Biochemist: Our target is an SCP domain-containing protein from quinoa, *Chenopodium quinoa*, and the binder is a nanobody. Both chains are numbered sequentially from the first residue shown.
Target sequence: MSSYAYESRTYSYSPPYHGSPHISPAQPTSDIDLYMKVQNDARNVVGVPPLSWDNRLAAYAQWWANQRPYDCALQHSRGPYGENIFWGSGGSDWSPAFAAQYWVDEKKWYDYNSNSCAYGKDCGHYTQIVWKSSTRVGCAKVVCYNGRGVFITCNYDPPGNYIGSRPY
Starting nanobody: QVQLQESGGGLVQPGGSLRLSCAASGLLFDSSIMSWYRQAPGKERELVATTTPSGLATQYADSVKGRFTISRDNAKNTVSLQMNSLKPEDTAVYYCNLQLLPYGREPSYWGQGTQVTVSS

Modelled complex:
């Protein structure tokens, strides 16, 4: 299982994000560029303004990633944000830029004119990345225990991928 | 099901070059991560190079950066590894790997391997 983020009906659930004052350190700035460039290049290609990094979304992503080190399971957090997730098998240090490109590669299967994805394929990671009304993103990565791999997650606010709507 | 067949291995002198190729059968090549791994005698299998379905993003082991180049041709269902400036430390069996990341926790597929030997 590698990754996908498709969700249009989870926005009413957000209990773990409510509210602690945080002492937690910010994401390292070098990782921000690794998450952002591929996604914003994809947005530029379709004429959509770039995403801005949001430390609150990154803290949420980090909280969720920290739930994964023991199983490395490819699970959505079921929070109020759009969400792209990725899993890469052990034996490699999967970079955020690679994960982002993997998500963007779904563009090959997305047909803008019909607003549909080729049969048997997934397009929801790509459509979330280019979702015009999503303006902020935050991401995190964890290396899982016992060679179980790497889990990467990005959260988007406002969420995208509303069924029946075009991303742009 | 996917079947993978490597070719292009052989004996080469230090400083030489080889090009490995992996032909994939099946319908899922275009949506898969393709990778080359290697295993030297007495060592664990290690990732050498990997590429996204489009070929636009790649990653390399530090030991091969600048010397090896992964590429893919989705029209021919092949992935290749150009290996330049070969060193004795590159001696290993090289394996092609196809990973079907959109499908659950399933599966990666492995070829049978092709031997690369770098020696004078």
């Amino acid at each position: 299982m590698s990754s996908y983020a498709y969700e249009s009906r989870t926005y009413s659930y957000s209990p773990p994000y409510h509210g602690s004052p945080h002492i937690s350190p910010a994401q390292p700035t070098s990782d921000i560029d690794l998450y952002m460039k591929v996604q914003n290049d994809a947005r530029n290609v379709v004429g959509v303004p770039p995403l801005s990094w949001d430390n609150r979304l990154a803290a949420y992503a980090q909280w969720w990633a920290n739930q994964r080190p023991y199983d490395c399971a490819l699970q959505h957090s079921r929070g109020p944000y759009g969400e792209n997730i990725f899993w890469g098998s052990g034996g490699s240090d999967w970079s955020p830029a690679f994960a982002a490109q993997y998500w963007v590669d779904e563009k090959k299967w997305y047909d803008y004119n019909s607003n549909s994805c080729a049969y048997g394929k997934d397009c929801g990671h790509y459509t979330q990345i280019v979702w015009k009304s999503s303006t902020r993103v935050g991401c995190a990565k964890v290396v899982c225990y016992n060679g179980r791999g790497v889990f990467i997650t990005c959260n988007y606010d406002p969420p995208g991928n509303y069924i029946g709507s075009r991303p742009y | 099901q996917v079947q993978l067949q490597e070719s292009g291995g052989g004996l080469v002198q230090p400083g030489g070059s080889l090009r490995l190729s992996c032909a994939a059968s099946g319908l899922l090549f275009d949506s898969s991560i393709m990778s080359w791994y290697r295993q030297a005698p007495g060592k664990e299998r290690e990732l050498v190079a990997t590429t996204t379905p489009s070929g636009l993003a790649t990653q390399y082991a530090d030991s091969v950066k600048g010397r090896f180049t992964i590429s893919r041709d989705n029209a021919k269902n092949t992935v290749s590894l150009q290996m330049n400036s070969l060193k004795p430390e590159d001696t290993a069996v090289y394996y092609c790997n196809l990973q079907l990341l959109p499908y659950g926790r399933e599966p990666s597929y492995w070829g049978q391997g092709t031997q690369v030997t770098v020696s004078s």
How does the starting design sit?

Structural biologist: All three CDR loops meet the target. In CDR1, I33 rests against the target's W94, F98 and Y102, while D30 forms a salt bridge with its K108. In CDR2, T50, T52 and A57 lie against F98, and T52 and S54 hydrogen-bond to the acidic D105. In CDR3, L101 meets F86 and Y102. Both the structures and the verdicts on binding are computer estimates, based on how a model rates each interface; nothing here is measured.

Biochemist: Start in CDR3 with Y103->F. What does the tyrosine do?

Structural biologist: Y103 has no steady contact with the target. With the swap, predicted affinity is about the same, so the working design keeps Y103. F103 now lies against the target's D122, and small hydrogen-bonding changes appear elsewhere. Probably the lost hydroxyl matters little because it had no steady partner.

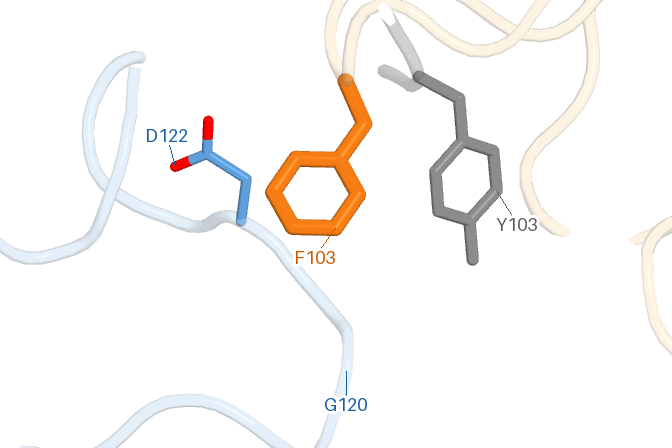
Y103->F near the target's G120 and D122, with the old side chain in gray, the new one in orange and the target's residues in blue. Each close-up shows one of several predicted models, with close polar atoms joined by dashes; the text follows the consensus of the predictions, so the two can differ.

Biochemist: Now two CDR2 swaps together, T50->L and S54->N. T50 touches the target's F98, and S54 hydrogen-bonds to D105 through both backbone and side chain.

Structural biologist: Predicted affinity is much lower, and the working design stays as it is. The model finds no reliable placement for this variant, so there are no new contacts to interpret. Both new side chains are bulkier, which may suit this surface poorly, but the pair can't tell us which one does the harm.

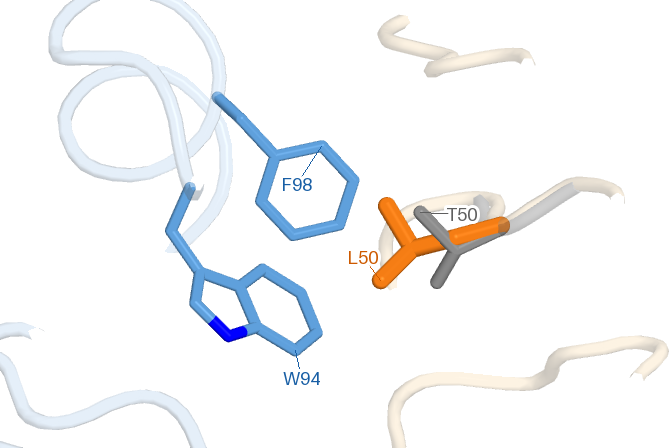
T50->L beside the target's W94 and F98, with the variant laid onto the earlier design's pose.

Biochemist: What about S54->I with G104->L? That puts a greasy side chain opposite D105, and another at a CDR3 glycine that has no steady contact.

Structural biologist: The pair is predicted to impair binding severely, so neither swap is kept. Again the model can't place the binder with confidence. Isoleucine's side chain cannot hydrogen-bond to D105 as serine's does, a likely part of the problem, though G104->L may contribute too.

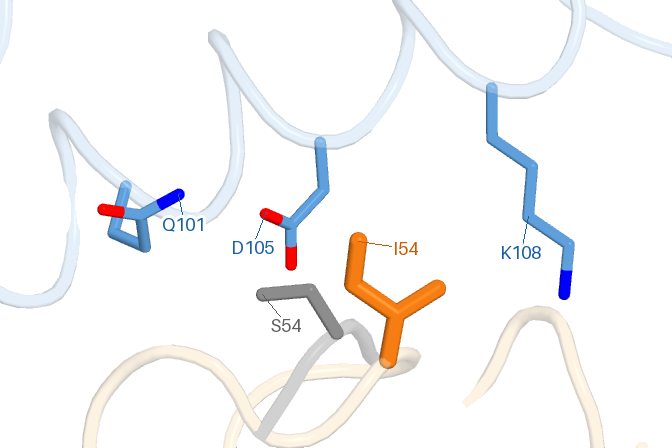
S54->I beside the target's Q101, D105 and K108.

Biochemist: Next is E106->D, in CDR3. It keeps the negative charge on a shorter side chain.

Structural biologist: E106 only grazes the target's M1. Predicted affinity is essentially unchanged, and E106 stays. D106 has no steady contact, while the binder shifts slightly and T50 reaches the target's W94. With so little contact at stake, a small change in length probably counts for little.

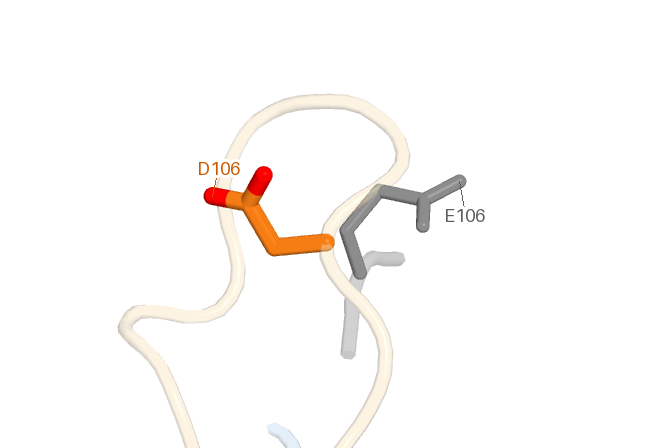
E106->D, with the old binder laid onto the new pose and no target residue close enough to be drawn.

Biochemist: Suppose both charges go instead: R105->S and E106->A. R105 brushes the target's D71, and E106 brushes M1.

Structural biologist: This pair is predicted to improve binding, and both swaps enter the working design. S105 grazes the target's L74, and A106 touches nothing steadily. The new contacts are elsewhere: D30 gains a salt bridge with K121, I33 reaches F86, and T50 reaches W94. Perhaps shedding two poorly paired charges lets the rest settle better, but the swaps aren't separated.

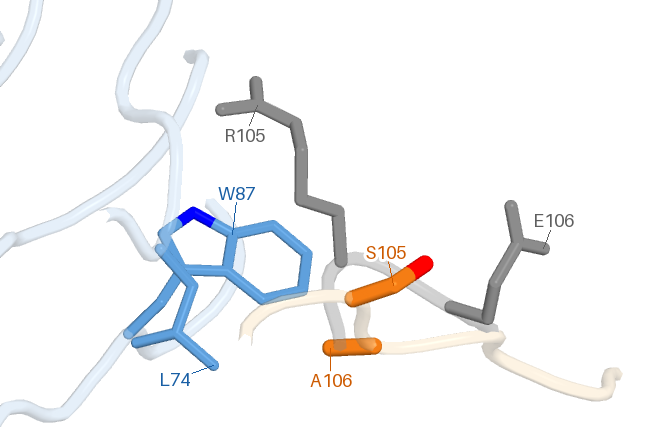
R105->S and E106->A near the target's L74 and W87, with the old binder laid onto the new pose.

Biochemist: In CDR1, S31 lightly touches the target's Y102, W109 and K121. How does S31->I fare?

Structural biologist: Predicted affinity is lower, so S31 remains. I31 does rest against W109, but the binder shifts. D30 loses both W109 and its salt bridge with K121, and I33 loses F86. P102 picks up contacts with F86, S89 and Y102. The likely reading is that one greasy contact doesn't repay the lost charge pairing.

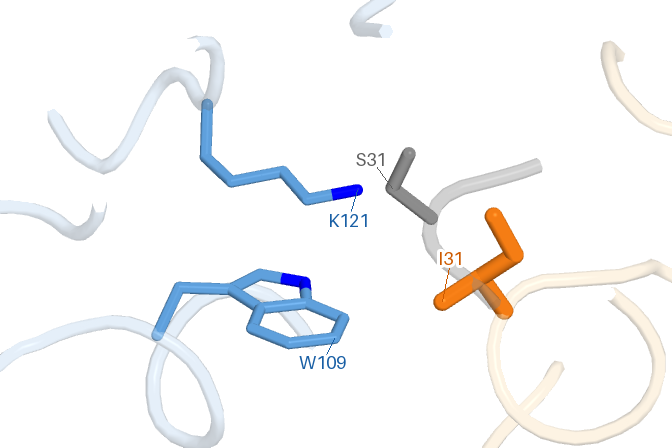
S31->I beside the target's W109 and K121.

Biochemist: Back to CDR2, with S54->M and A57->M. S54 holds D105, and A57 lies against F98 and Q101.

Structural biologist: Together they lower predicted affinity, and the working design keeps S54 and A57. M54 retains the backbone hydrogen bond to D105 and touches K108, but the side-chain hydrogen bond is gone. M57 adds a contact with A97, while T52 loses Y102. Methionine can't replace serine's hydrogen bond, which may explain some of the loss; the share due to A57->M is unknown.

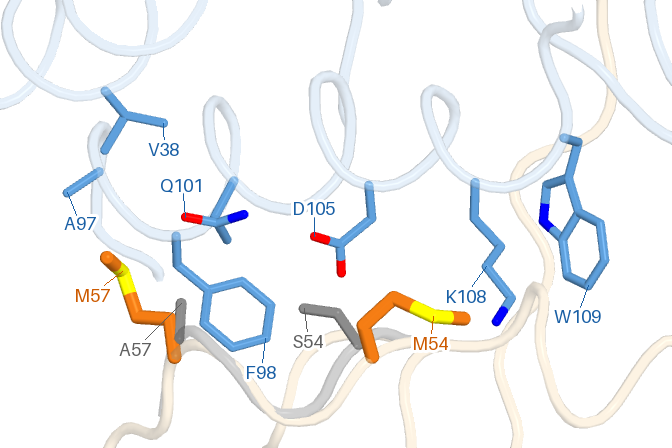
S54->M and A57->M among the target's V38, A97, F98, Q101, D105, K108 and W109.

Biochemist: Two more in CDR3: L100->R and S108->N. L100 only skims the target's Y102, and S108 has no steady contact.

Structural biologist: Predicted affinity is higher, and both are carried forward. R100 forms a salt bridge with the target's D122, and N108 grazes W87 and S89. S54 loses some contact with D105. The pairing of opposite charges at D122 is the plausible gain, although N108 came along and can't be ruled out.

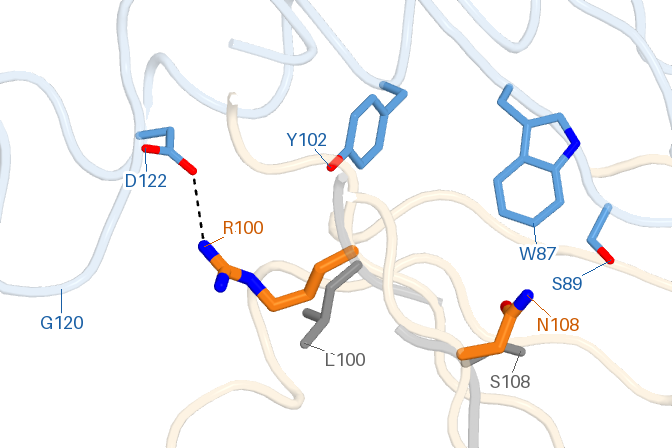
L100->R and S108->N near the target's W87, S89, Y102, G120 and D122.

Biochemist: Then L28->G in CDR1 with Q99->L in CDR3. L28 grazes the target's G120. Q99's side chain hydrogen-bonds to the backbone of W87 and also rests against that residue.

Structural biologist: The pair is predicted to weaken binding, so L28 and Q99 stay. G28 has no steady contact. L99 still lies against W87 but has lost the hydrogen bond, which a leucine side chain cannot make. Y37 also loses its hydrogen bond to S89, and R100 its salt bridge with D122. Losing the amide probably hurts, but L28->G is a possible contributor.

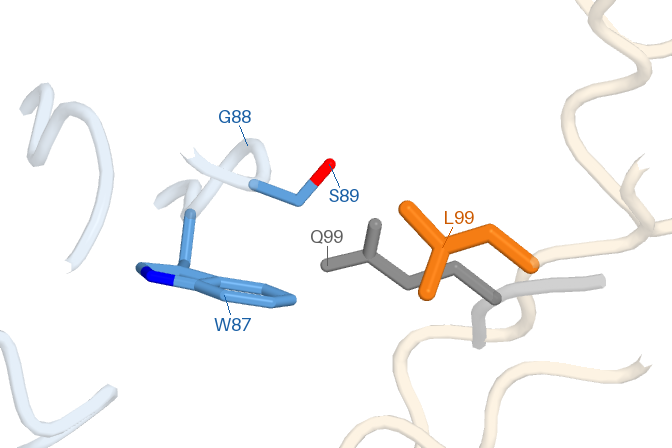
Q99->L beside the target's W87, G88 and S89.

Biochemist: Q99->E on its own nearly keeps the size but adds a negative charge. Does the W87 contact tolerate that?

Structural biologist: Predicted affinity is much lower, and Q99 is retained. The model offers no trustworthy placement, so the new contacts can't be read. As the two side chains are so similar in size, the added charge is the likely culprit.

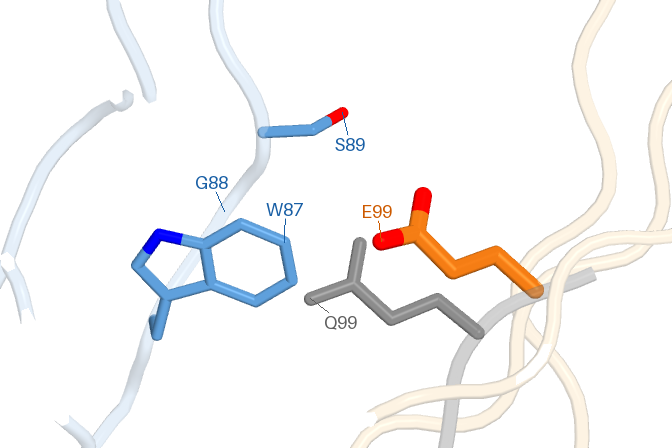
Q99->E beside the target's W87, G88 and S89.

Biochemist: Return to S31, this time removing the side chain with S31->G. The serine still has its light contacts with Y102, W109 and K121.

Structural biologist: This swap is predicted to impair binding badly, and S31 stays. G31 still grazes Y102 and W109, but not K121. Farther away, Q99 no longer rests against W87, and R100 trades its salt bridge with D122 for a spot near the like-charged K121. Glycine may loosen the loop, though the local contacts alone don't explain so large a drop.

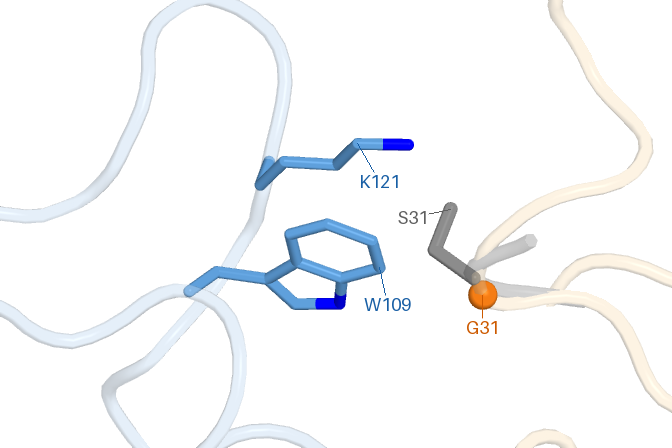
S31->G beside the target's W109 and K121.

Biochemist: How about two conservative swaps, I33->L and T50->S? I33 meets the target's F86, W94, F98 and Y102; T50 meets W94 and F98.

Structural biologist: Predicted affinity is lower, so neither is adopted. Yet L33 and S50 touch the same target residues as before, and S54 even regains contact with D105. The contacts don't explain the loss, nor can it be assigned to either swap.

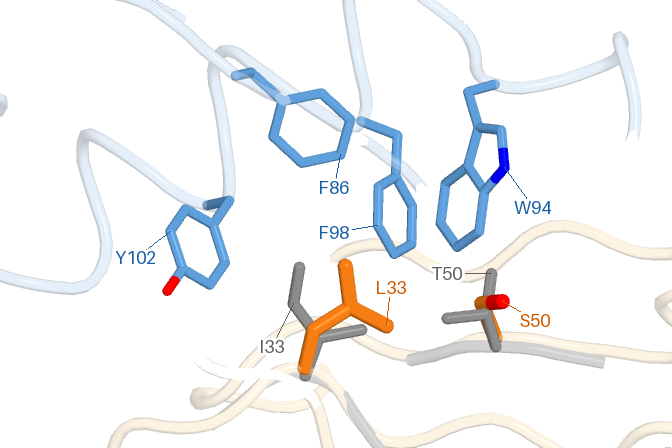
I33->L and T50->S among the target's F86, W94, F98 and Y102.

Biochemist: Y103 now rests against the target's M1, and its backbone hydrogen-bonds to S2. What does Y103->M do?

Structural biologist: It makes no real difference to predicted affinity, and the working design keeps the tyrosine. M103 merely grazes H76, and the contacts with M1 and S2 are gone. Presumably those contacts contribute little.

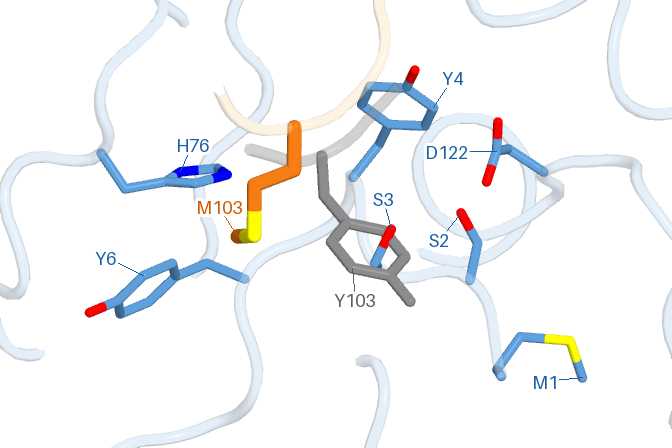
Y103->M near the target's M1, S2, S3, Y4, Y6, H76 and D122.

Biochemist: Beside it, P102 makes a backbone hydrogen bond to the target's S2. Try P102->R.

Structural biologist: Predicted affinity is higher, and R102 joins the working design. The S2 hydrogen bond gives way to a salt bridge with D122, and Y103 settles against H76. This swap was made alone, so the gain belongs to it; a second positive charge near D122 is the likely reason.

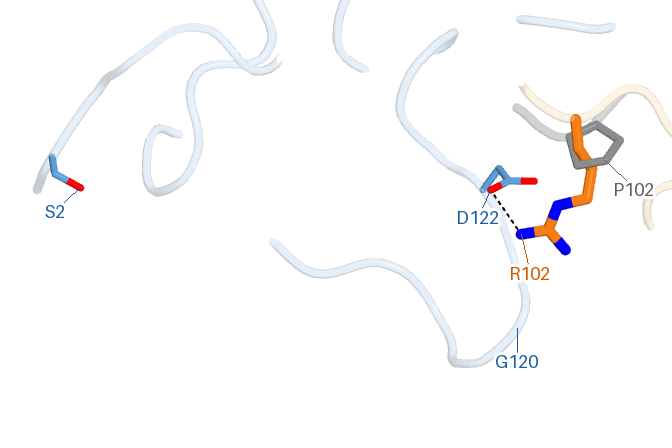
P102->R near the target's S2, G120 and D122.

Biochemist: And G104->D? The glycine just skims the target's L74.

Structural biologist: The swap is predicted to improve binding, and D104 is carried forward. However, D104 only skims L74 too, and L101 loses its contact with W87. The contacts don't show where the gain comes from.

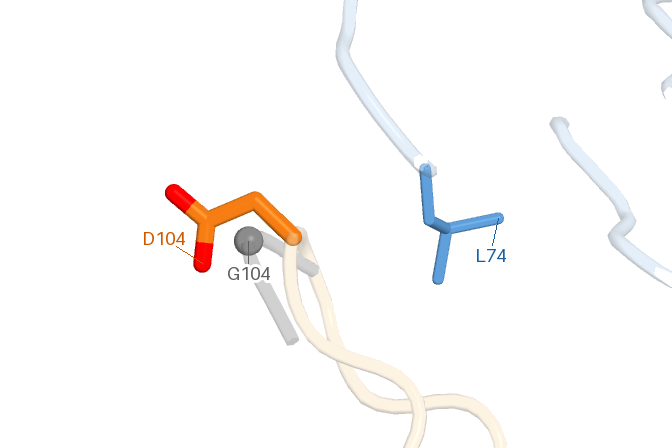
G104->D beside the target's L74.

Biochemist: So where does the working design end up?

Structural biologist: This is the best design overall, with much higher predicted affinity than the start. It carries L100->R, P102->R, G104->D, R105->S, E106->A and S108->N, all in CDR3.
Final nanobody: QVQLQESGGGLVQPGGSLRLSCAASGLLFDSSIMSWYRQAPGKERELVATTTPSGLATQYADSVKGRFTISRDNAKNTVSLQMNSLKPEDTAVYYCNLQRLRYDSAPNYWGQGTQVTVSS

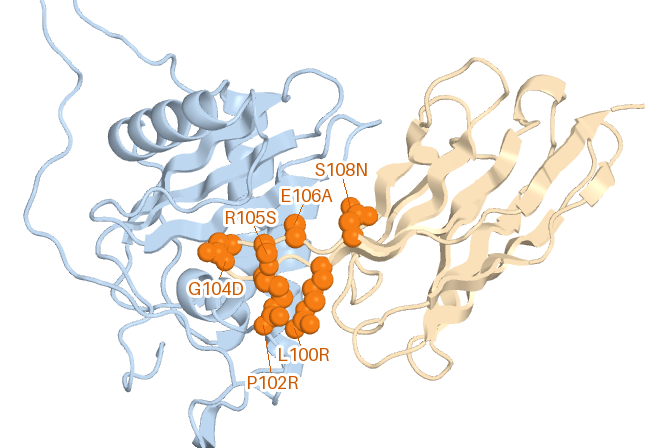
The whole final complex, with the target in pale blue, the binder in pale orange and the side chains that differ from the start as orange spheres.

Biochemist: What does this target want from a binder?

Structural biologist: The predictions favor matching three kinds of surface. The target's F86, W94, F98 and Y102 form a largely aromatic patch, met by the binder's I33, T50, T52 and L101. I33 and T50 are best left alone, since even the mild paired swap lowers predicted affinity.

The second is polar. At D105, the predictions favor a small hydrogen-bonding residue, S54, working beside T52. Asparagine, isoleucine and methionine at 54 all came with lower predicted affinity, though always alongside another swap. At W87, they favor Q99's neutral amide: glutamate alone does badly, and leucine does worse in a pair.

The third is charged. Arginine at 100 and 102 suits the target's D122, with the clearer evidence at 102, while D30 pairs with K121. Between these regions, S31 is best kept, because both isoleucine and glycine there lower predicted affinity.

Biochemist: And where is there freedom?

Structural biologist: Position 103 accepts phenylalanine or methionine with little predicted change. Serine at 105 and alanine at 106 are favored as a pair, and aspartate at 104 is favored for reasons the contacts don't reveal. The things to avoid are greasy bulk facing D105, a negative charge at 99, and any swap at 31 that disturbs the neighboring charge pairs. Whether the final design truly binds remains a question for experiment.